Student: The target is the ATP-dependent Clp protease proteolytic subunit from Sphingomonadales.

Target sequence: MQFFKLAAVALFFMMQFNVERAVSQEVDGVGDQEEVSRDEVDEGEDYGVIFLFGSINDKSINFLMQTINNMQKRDVDRIWLVINSGGGTVESALSFYNMVQSFDVKLDTYNVGQASSAAAMMFLSGERRVMAPNSYFMIHDITTNAGTVDEYGLKNKLELMNSLQNAYTRIYSKETGITLERVRKLMRDVTYLDEKSCMEMNFCTEVSYAELPKESFYASVSEDGATYVFPVR

Starting nanobody: QVQLVESGGGLVQPRGSLRLSCAASGFLSDYKYVSWYRQAPGKEREMVSTITSYGGPTNYSDSVKGRFTISRDNAKNTVYLHMNSLKPEDTAVYYCNAYKKRDDPWGQGTQVTVSS

Co-folded model of the target and the binder:
Amino acid sequence: MQFFKLAAVALFFMMQFNVERAVSQEVDGVGDQEEVSRDEVDEGEDYGVIFLFGSINDKSINFLMQTINNMQKRDVDRIWLVINSGGGTVESALSFYNMVQSFDVKLDTYNVGQASSAAAMMFLSGERRVMAPNSYFMIHDITTNAGTVDEYGLKNKLELMNSLQNAYTRIYSKETGITLERVRKLMRDVTYLDEKSCMEMNFCTEVSYAELPKESFYASVSEDGATYVFPVR
Amino acid sequence: QVQLVESGGGLVQPRGSLRLSCAASGFLSDYKYVSWYRQAPGKEREMVSTITSYGGPTNYSDSVKGRFTISRDNAKNTVYLHMNSLKPEDTAVYYCNAYKKRDDPWGQGTQVTVSS
Repeated sequence: MQFFKLAAVALFFMMQFNVERAVSQEVDGVGDQEEVSRDEVDEGEDYGVIFLFGSINDKSINFLMQTINNMQKRDVDRIWLVINSGGGTVESALSFYNMVQSFDVKLDTYNVGQASSAAAMMFLSGERRVMAPNSYFMIHDITTNAGTVDEYGLKNKLELMNSLQNAYTRIYSKETGITLERVRKLMRDVTYLDEKSCMEMNFCTEVSYAELPKESFYASVSEDGATYVFPVR
Repeated sequence: QVQLVESGGGLVQPRGSLRLSCAASGFLSDYKYVSWYRQAPGKEREMVSTITSYGGPTNYSDSVKGRFTISRDNAKNTVYLHMNSLKPEDTAVYYCNAYKKRDDPWGQGTQVTVSS
């Protein structure tokens, strides 16, 4: 709200480029416009933190996008997306990846347990892609439920699956630098990566216990909604 | 955006060797990976090899695996492609590319021609 008071903008034009860091440290006060005091303004205040645990589908992605928007409205411009998920709807994860390419805020992803299947796509949406020790990452071929269909319906389902498979393959290749042919094989074989192999294949950029800020906006997101947890002293 | 400049291409006999260089105007360590691509006449550009900014893993297409080696020299801000046991099928323009989100610079390419 008023944490970037402004003098930073004027100083910016006068080429005093160190002041942005200092602005985040001076707020102290319960009862400002916000529900929570920001007297512990530090490096962590530059990040919002969102936990995405559980299944990925249109509901969870919708709540996730709303949560990101709400944080951006509060001048949170960097986000940790903390992931523990076995996946879910292929199209939903794909839509999130594409939306992140148009986001104005930096997204970093942090795998704290698993990032499997569609969740692997969510993990790859981050600029920093941090894998906690002892977590794993899994990719495999797209699957679908054909349901009750006639022969033509089955052919149309296959065409859709091929389109989705190709989209995932291209994205995995682009984000890692692995060739399309090798990505196809990794997916066909159902490949599990630990922290070492994730780094070796460039699916993650770091292996660490990431230090999440204690004094920042936190949210938990699932298909059931979003729960916001503001900083406490 | 960094500028990438390839060099080291030329005419070489089959089973010969070449070393390609990709020099960058800025820090390649700011990028997720650096790749060599190639494009033969009438064909689509294909990824040949990659090396990550971490000094870590390398990747190769099946057609060059065992014959080509990608490496980097951080002090010179340069990535190399060491090409051995060259075949006529390796004839192409070779391009250097660096990737990070929304920033994907390409070099202008260097011609490699493998002929008797």

Tutor: All structures and effects on binding here come from computer predictions, not measurements.

Student: Numbering each chain sequentially, what does P57S+R102G do in the nanobody's CDR2 and CDR3 loops?

Tutor: Predicted affinity is about the same, so the starting design stays. Binder Pro57 rests against target Glu200, whereas serine only grazes Glu200 and Met199. Binder Arg102 hydrogen-bonds to the backbone of target Gln101, and glycine makes no consistent contact.

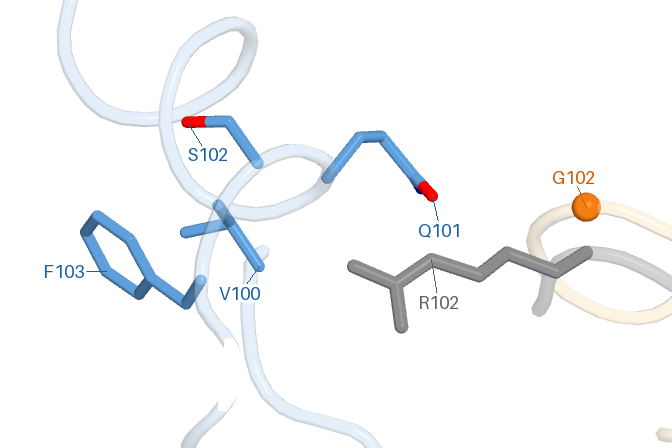
R102G beside target Val100, Gln101 and Ser102, with the old side chain gray, the new residue orange and the target blue. Dashes in these pictures mark polar contacts in a single prediction; some don't hold up in repeat predictions, and the text doesn't count them.

Student: And R102G by itself?

Tutor: Predicted affinity decreases, and the variant is dropped. It has no reliably modelled placement, but glycine lacks a side chain to reach target Gln101 and may loosen the loop. Ser57 may offset this in the paired variant, though its contacts don't show how.

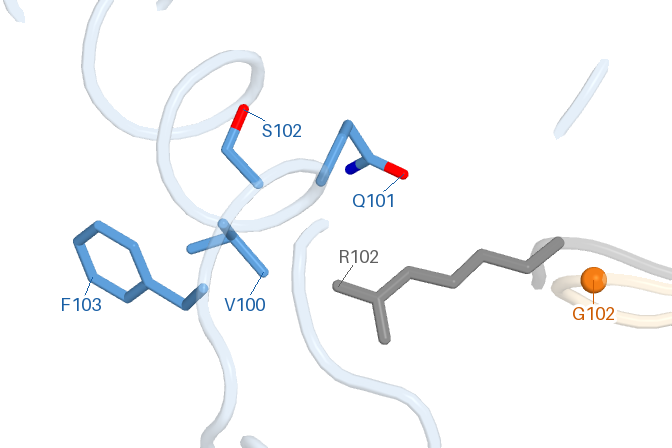
R102G near target Gln101, Ser102 and Phe103.

Student: What about Y99H, also in CDR3?

Tutor: It decreases predicted affinity. Binder Tyr99 lies against target Lys174 and Glu175 and hydrogen-bonds to the glutamate. Histidine keeps only the Lys174 contact, and the salt bridge from binder Asp104 to that lysine disappears. The smaller ring probably covers this patch less well, and tyrosine stays.

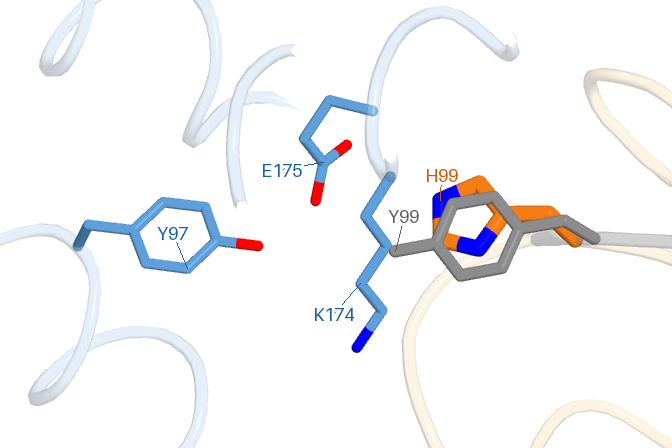
Y99H with target Tyr97, Lys174 and Glu175.

Student: How does K101P fare in the same loop?

Tutor: Predicted affinity decreases sharply. Binder Lys101 leans on target Gln101, while the proline variant cannot be placed with confidence. Proline removes a long, charged side chain and restricts the backbone, and either could upset CDR3.

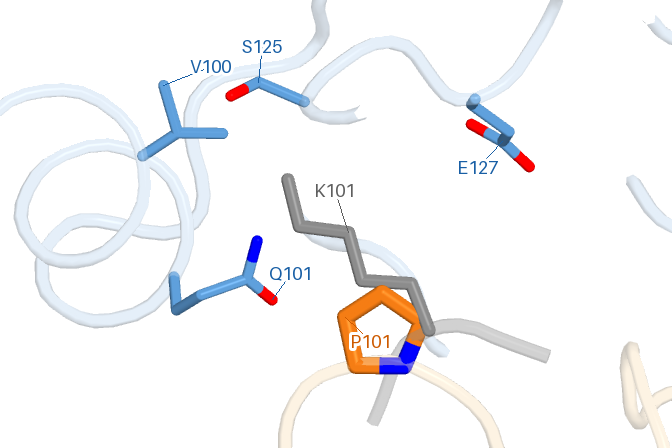
K101P near target Gln101, Ser125 and Glu127.

Student: What happens with Y54R in CDR2?

Tutor: Predicted affinity is essentially unchanged, so the replacement isn't kept. Binder Tyr54 sits against target Met199, and arginine only brushes Met199 and Thr205. That suggests the aromatic contact contributes little.

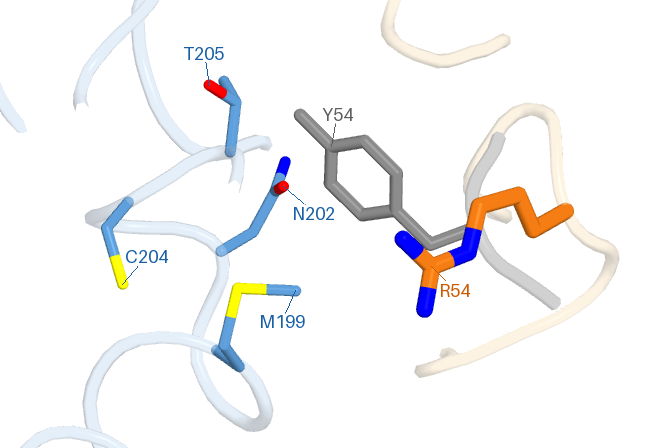
Y54R beside target Met199, Asn202 and Thr205.

Student: And R102W in CDR3?

Tutor: There is a decrease in predicted affinity. Tryptophan touches target Gln101 but loses arginine's hydrogen bond to its backbone, and binder Tyr99 stops resting against target Glu175. Bulk seems a poor substitute for a flexible, charged hydrogen-bond donor here.

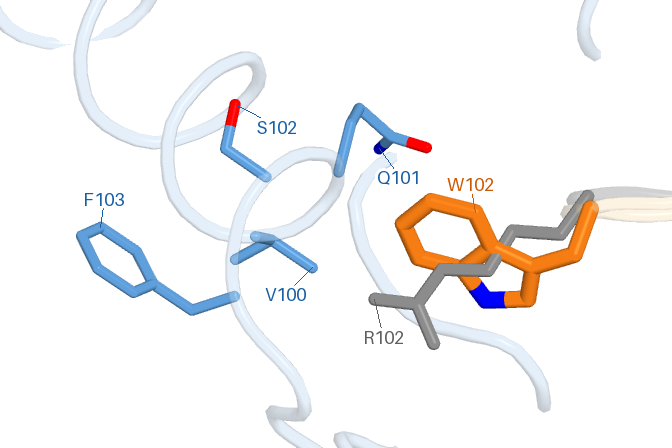
R102W with target Val100, Gln101 and Ser102.

Student: What does Y33R do in CDR1?

Tutor: It greatly decreases predicted affinity. Binder Tyr33 hydrogen-bonds to the backbone of target Lys174 and lies across Lys174, Thr176 and Gly177. The variant's placement is uncertain, but arginine plausibly fits that surface less well than a ring, and it brings positive charge near a lysine.

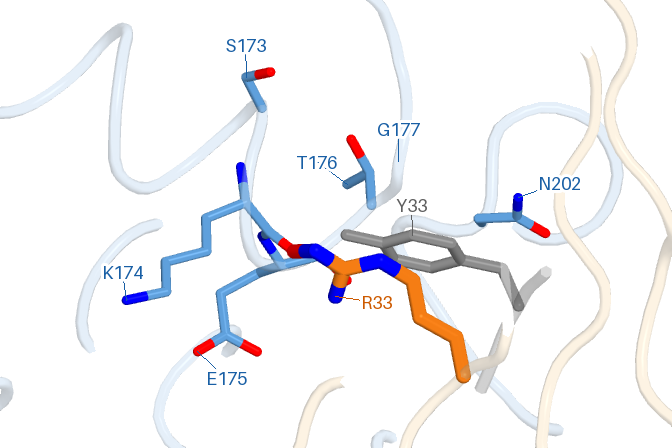
Y33R near target Lys174, Thr176 and Gly177.

Student: How about N59R in CDR2?

Tutor: Predicted affinity decreases steeply, leaving the starting nanobody as the best design so far. Binder Asn59 hydrogen-bonds to target Arg182. No dependable arrangement emerges for the variant, so repulsion between the two arginines is only an inference.

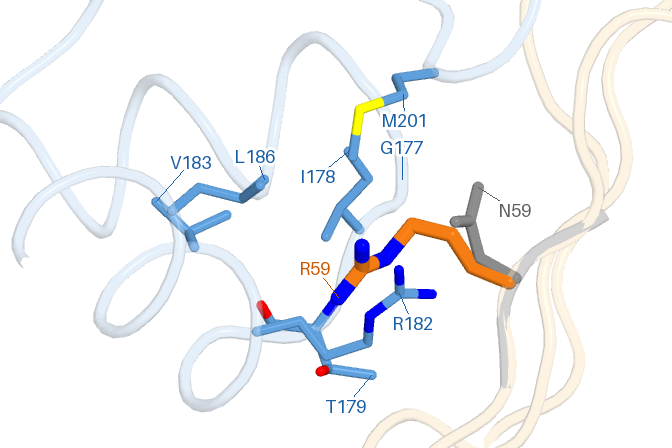
N59R laid onto the earlier design's pose, near target Ile178, Arg182 and Met201.

Student: What comes of K32L+Y54K, across CDR1 and CDR2?

Tutor: Predicted affinity increases, making this the best design so far. Binder Lys32 touches target Glu127 and forms a salt bridge with Glu175, but sits near the positive Arg129. Leucine gives up those contacts, and its backbone hydrogen-bonds to target Asn202. At binder position 54, lysine trades tyrosine's contact with target Met199 for a hydrogen bond to the Thr205 backbone. Binder Met47 also loses touch with target Gly177. Less repulsion and the new bonds may both help, but neither replacement is tested alone.

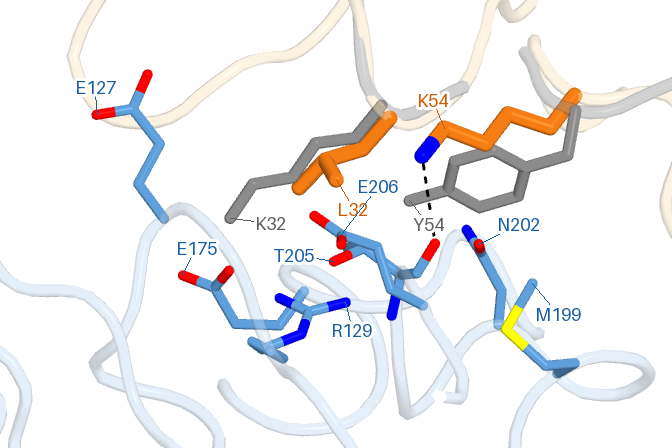
K32L+Y54K with target Arg129, Glu175, Asn202 and Thr205.

Student: On that design, what does N59I+K101S do?

Tutor: It brings a large decrease in predicted affinity. In the best design so far, binder Asn59 touches target Ile178 and bonds to Arg182. Binder Lys101 now lies along target Ser125, Gly126 and Glu127, hydrogen-bonds to the Leu124 backbone and pairs with Glu175, despite nearby Arg129. Serine is too short and uncharged to do all that. Still, the variant has no trustworthy placement, and isoleucine may share the blame.

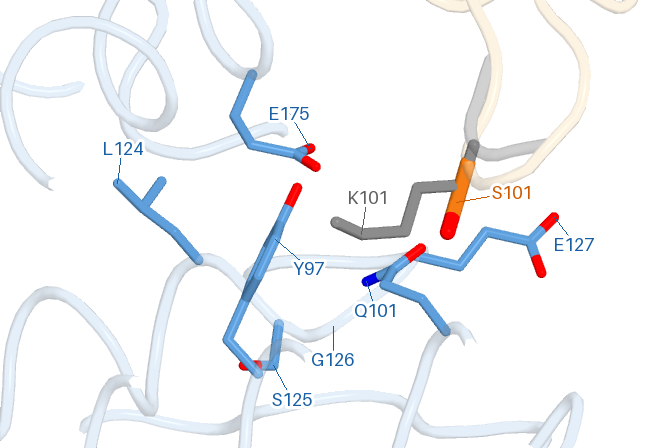
K101S near target Leu124, Glu127 and Glu175.

Student: And Y99D in CDR3?

Tutor: Predicted affinity decreases markedly, so Tyr99 stays. Its contacts with target Lys174 and Glu175 can't be compared with aspartate's, because the modelled complex is unreliable. Removing the ring and putting a negative charge beside a glutamate are both likely costs.

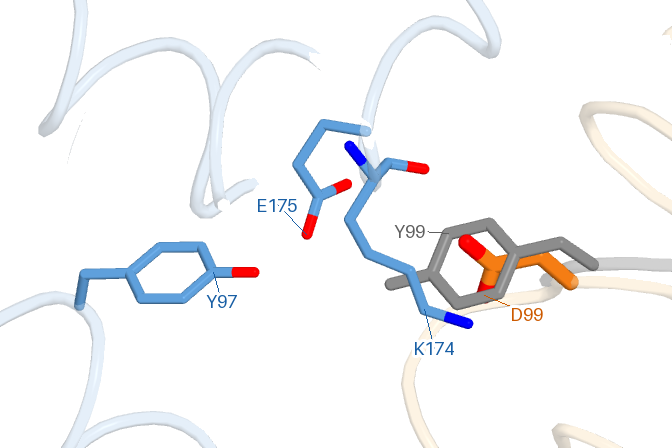
Y99D beside target Tyr97, Lys174 and Glu175.

Student: What about Y33F+Y99H?

Tutor: This pair decreases predicted affinity and is set aside. Binder Phe33 lies on target Glu175, Thr176 and Gly177, but it has no hydroxyl, and the bond to the Lys174 backbone is gone. Binder His99 keeps tyrosine's contacts this time. Elsewhere, binder Leu32 and Thr52 lose target Asn202, while binder Met47 and Lys101 settle against target Gly177 and Glu175, respectively. The missing hydroxyl may matter, but Y99H alone is also unfavorable in the starting design.

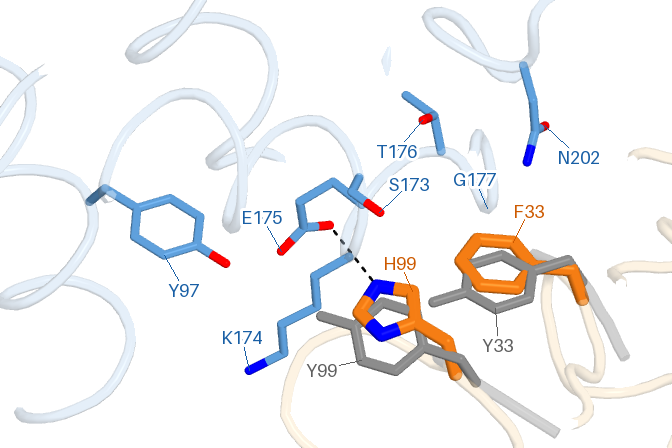
Y33F+Y99H with target Lys174, Glu175, Thr176 and Gly177.

Student: How does Y33R+K54Y turn out?

Tutor: Predicted affinity decreases, so neither replacement is kept. Binder Arg33 preserves the bond to the target Lys174 backbone but otherwise rests only on Gly177. Binder Tyr54 touches target Thr205 without lysine's hydrogen bond. Binder Leu32 loses its bond to target Asn202, binder Arg102 stops resting on target Asp104, and binder Lys101 rearranges its contacts. Thinner coverage at position 33 could contribute, though the two effects can't be separated.

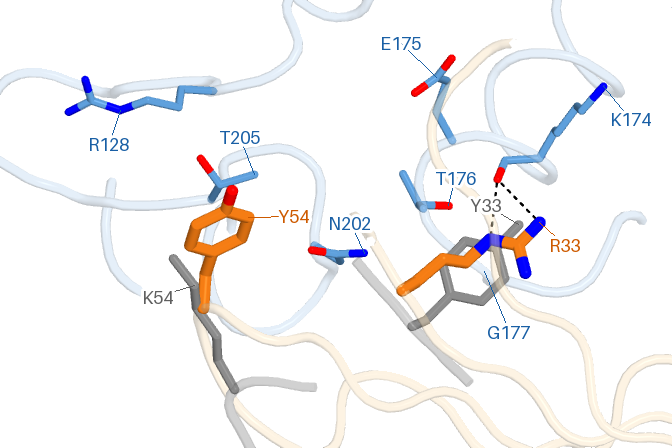
Y33R+K54Y near target Lys174, Gly177 and Thr205.

Student: What does N59F do in CDR2?

Tutor: It increases predicted affinity and is carried forward. Phenylalanine gives up the hydrogen bond to target Arg182, keeps contact with Ile178 and extends over Gly177, Met201 and Asn202. This partly nonpolar patch appears to suit a ring better than a small amide or a charged arginine. Binder Met47 also regains target Gly177, binder Asp62 adds a backbone hydrogen bond to target Glu181, and binder Leu32 now touches target Asn202 without bonding to it.

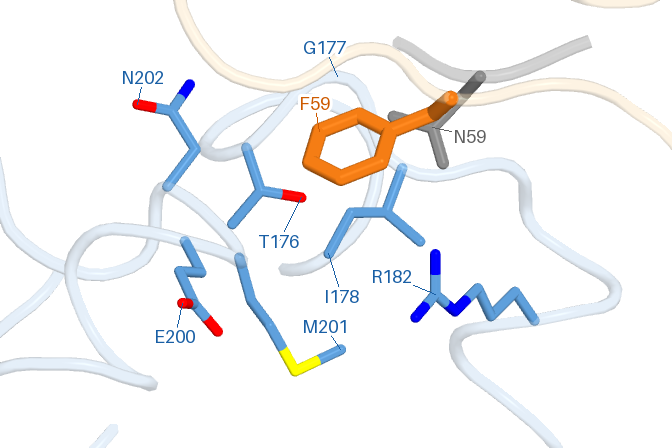
N59F with target Gly177, Ile178, Arg182 and Met201.

Student: And P57T, in the same loop?

Tutor: Predicted affinity increases, and threonine is kept. Like proline it sits against target Glu200, but it also hydrogen-bonds to that residue's backbone. Binder Lys54 gains contact with target Met199 and a bond to the Thr205 backbone. Binder Arg102 gains a salt bridge with target Glu127 and loses a bond to the Val100 backbone, while binder Leu32 and Phe59 leave target Asn202. Threonine's hydroxyl and methyl may allow both bonding and close contact, which serine doesn't achieve in its earlier, paired variant.

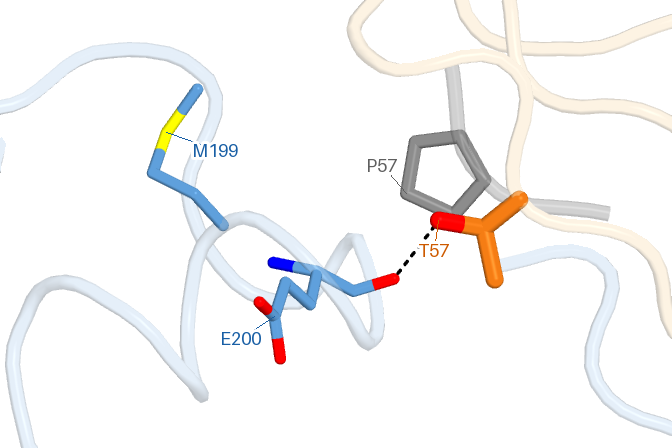
P57T beside target Met199 and Glu200.

Student: Which design is best overall?

Tutor: The one carrying K32L+Y54K+P57T+N59F, with a confidently modelled interface and a large increase in predicted affinity over the start.

Final sequence: QVQLVESGGGLVQPRGSLRLSCAASGFLSDYLYVSWYRQAPGKEREMVSTITSKGGTTFYSDSVKGRFTISRDNAKNTVYLHMNSLKPEDTAVYYCNAYKKRDDPWGQGTQVTVSS

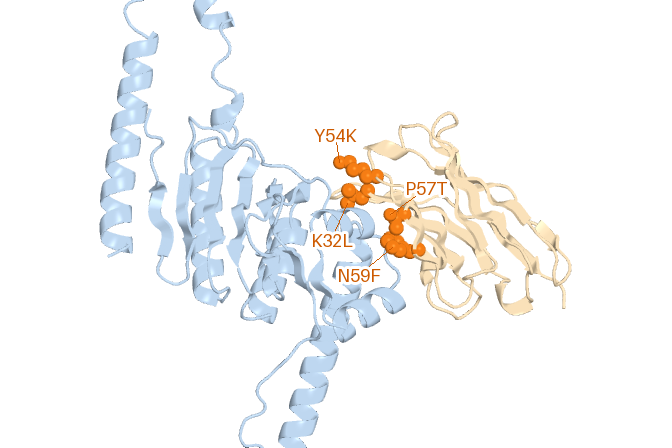
The final complex, with the target pale blue, the binder pale orange and the side chains that differ from the start as orange spheres.

Student: What does this target want from a binder?

Tutor: The predictions favor aromatic side chains over the target stretch from Lys174 to Ile178. Tyrosines at binder positions 33 and 99 supply both rings and hydrogen bonds, and phenylalanine at 59 reaches target Ile178 and Met201. Binder Met47, Thr50 and Thr52 also make contact, though their importance is untested.

In CDR2, the favored Thr57 and Lys54 bond to the target backbone at Glu200 and Thr205, with Lys54 supported only in combination with the uncharged Leu32. In CDR3, long positive side chains are favored: binder Lys101 pairs with target Glu175, and binder Arg102 with target Asp104 and Glu127.

The predictions argue against arginine at 33 or 59 and aspartate at 99, each of which would put like charges close together. They also disfavor histidine at 99, proline at 101, and tryptophan or a lone glycine replacement at 102.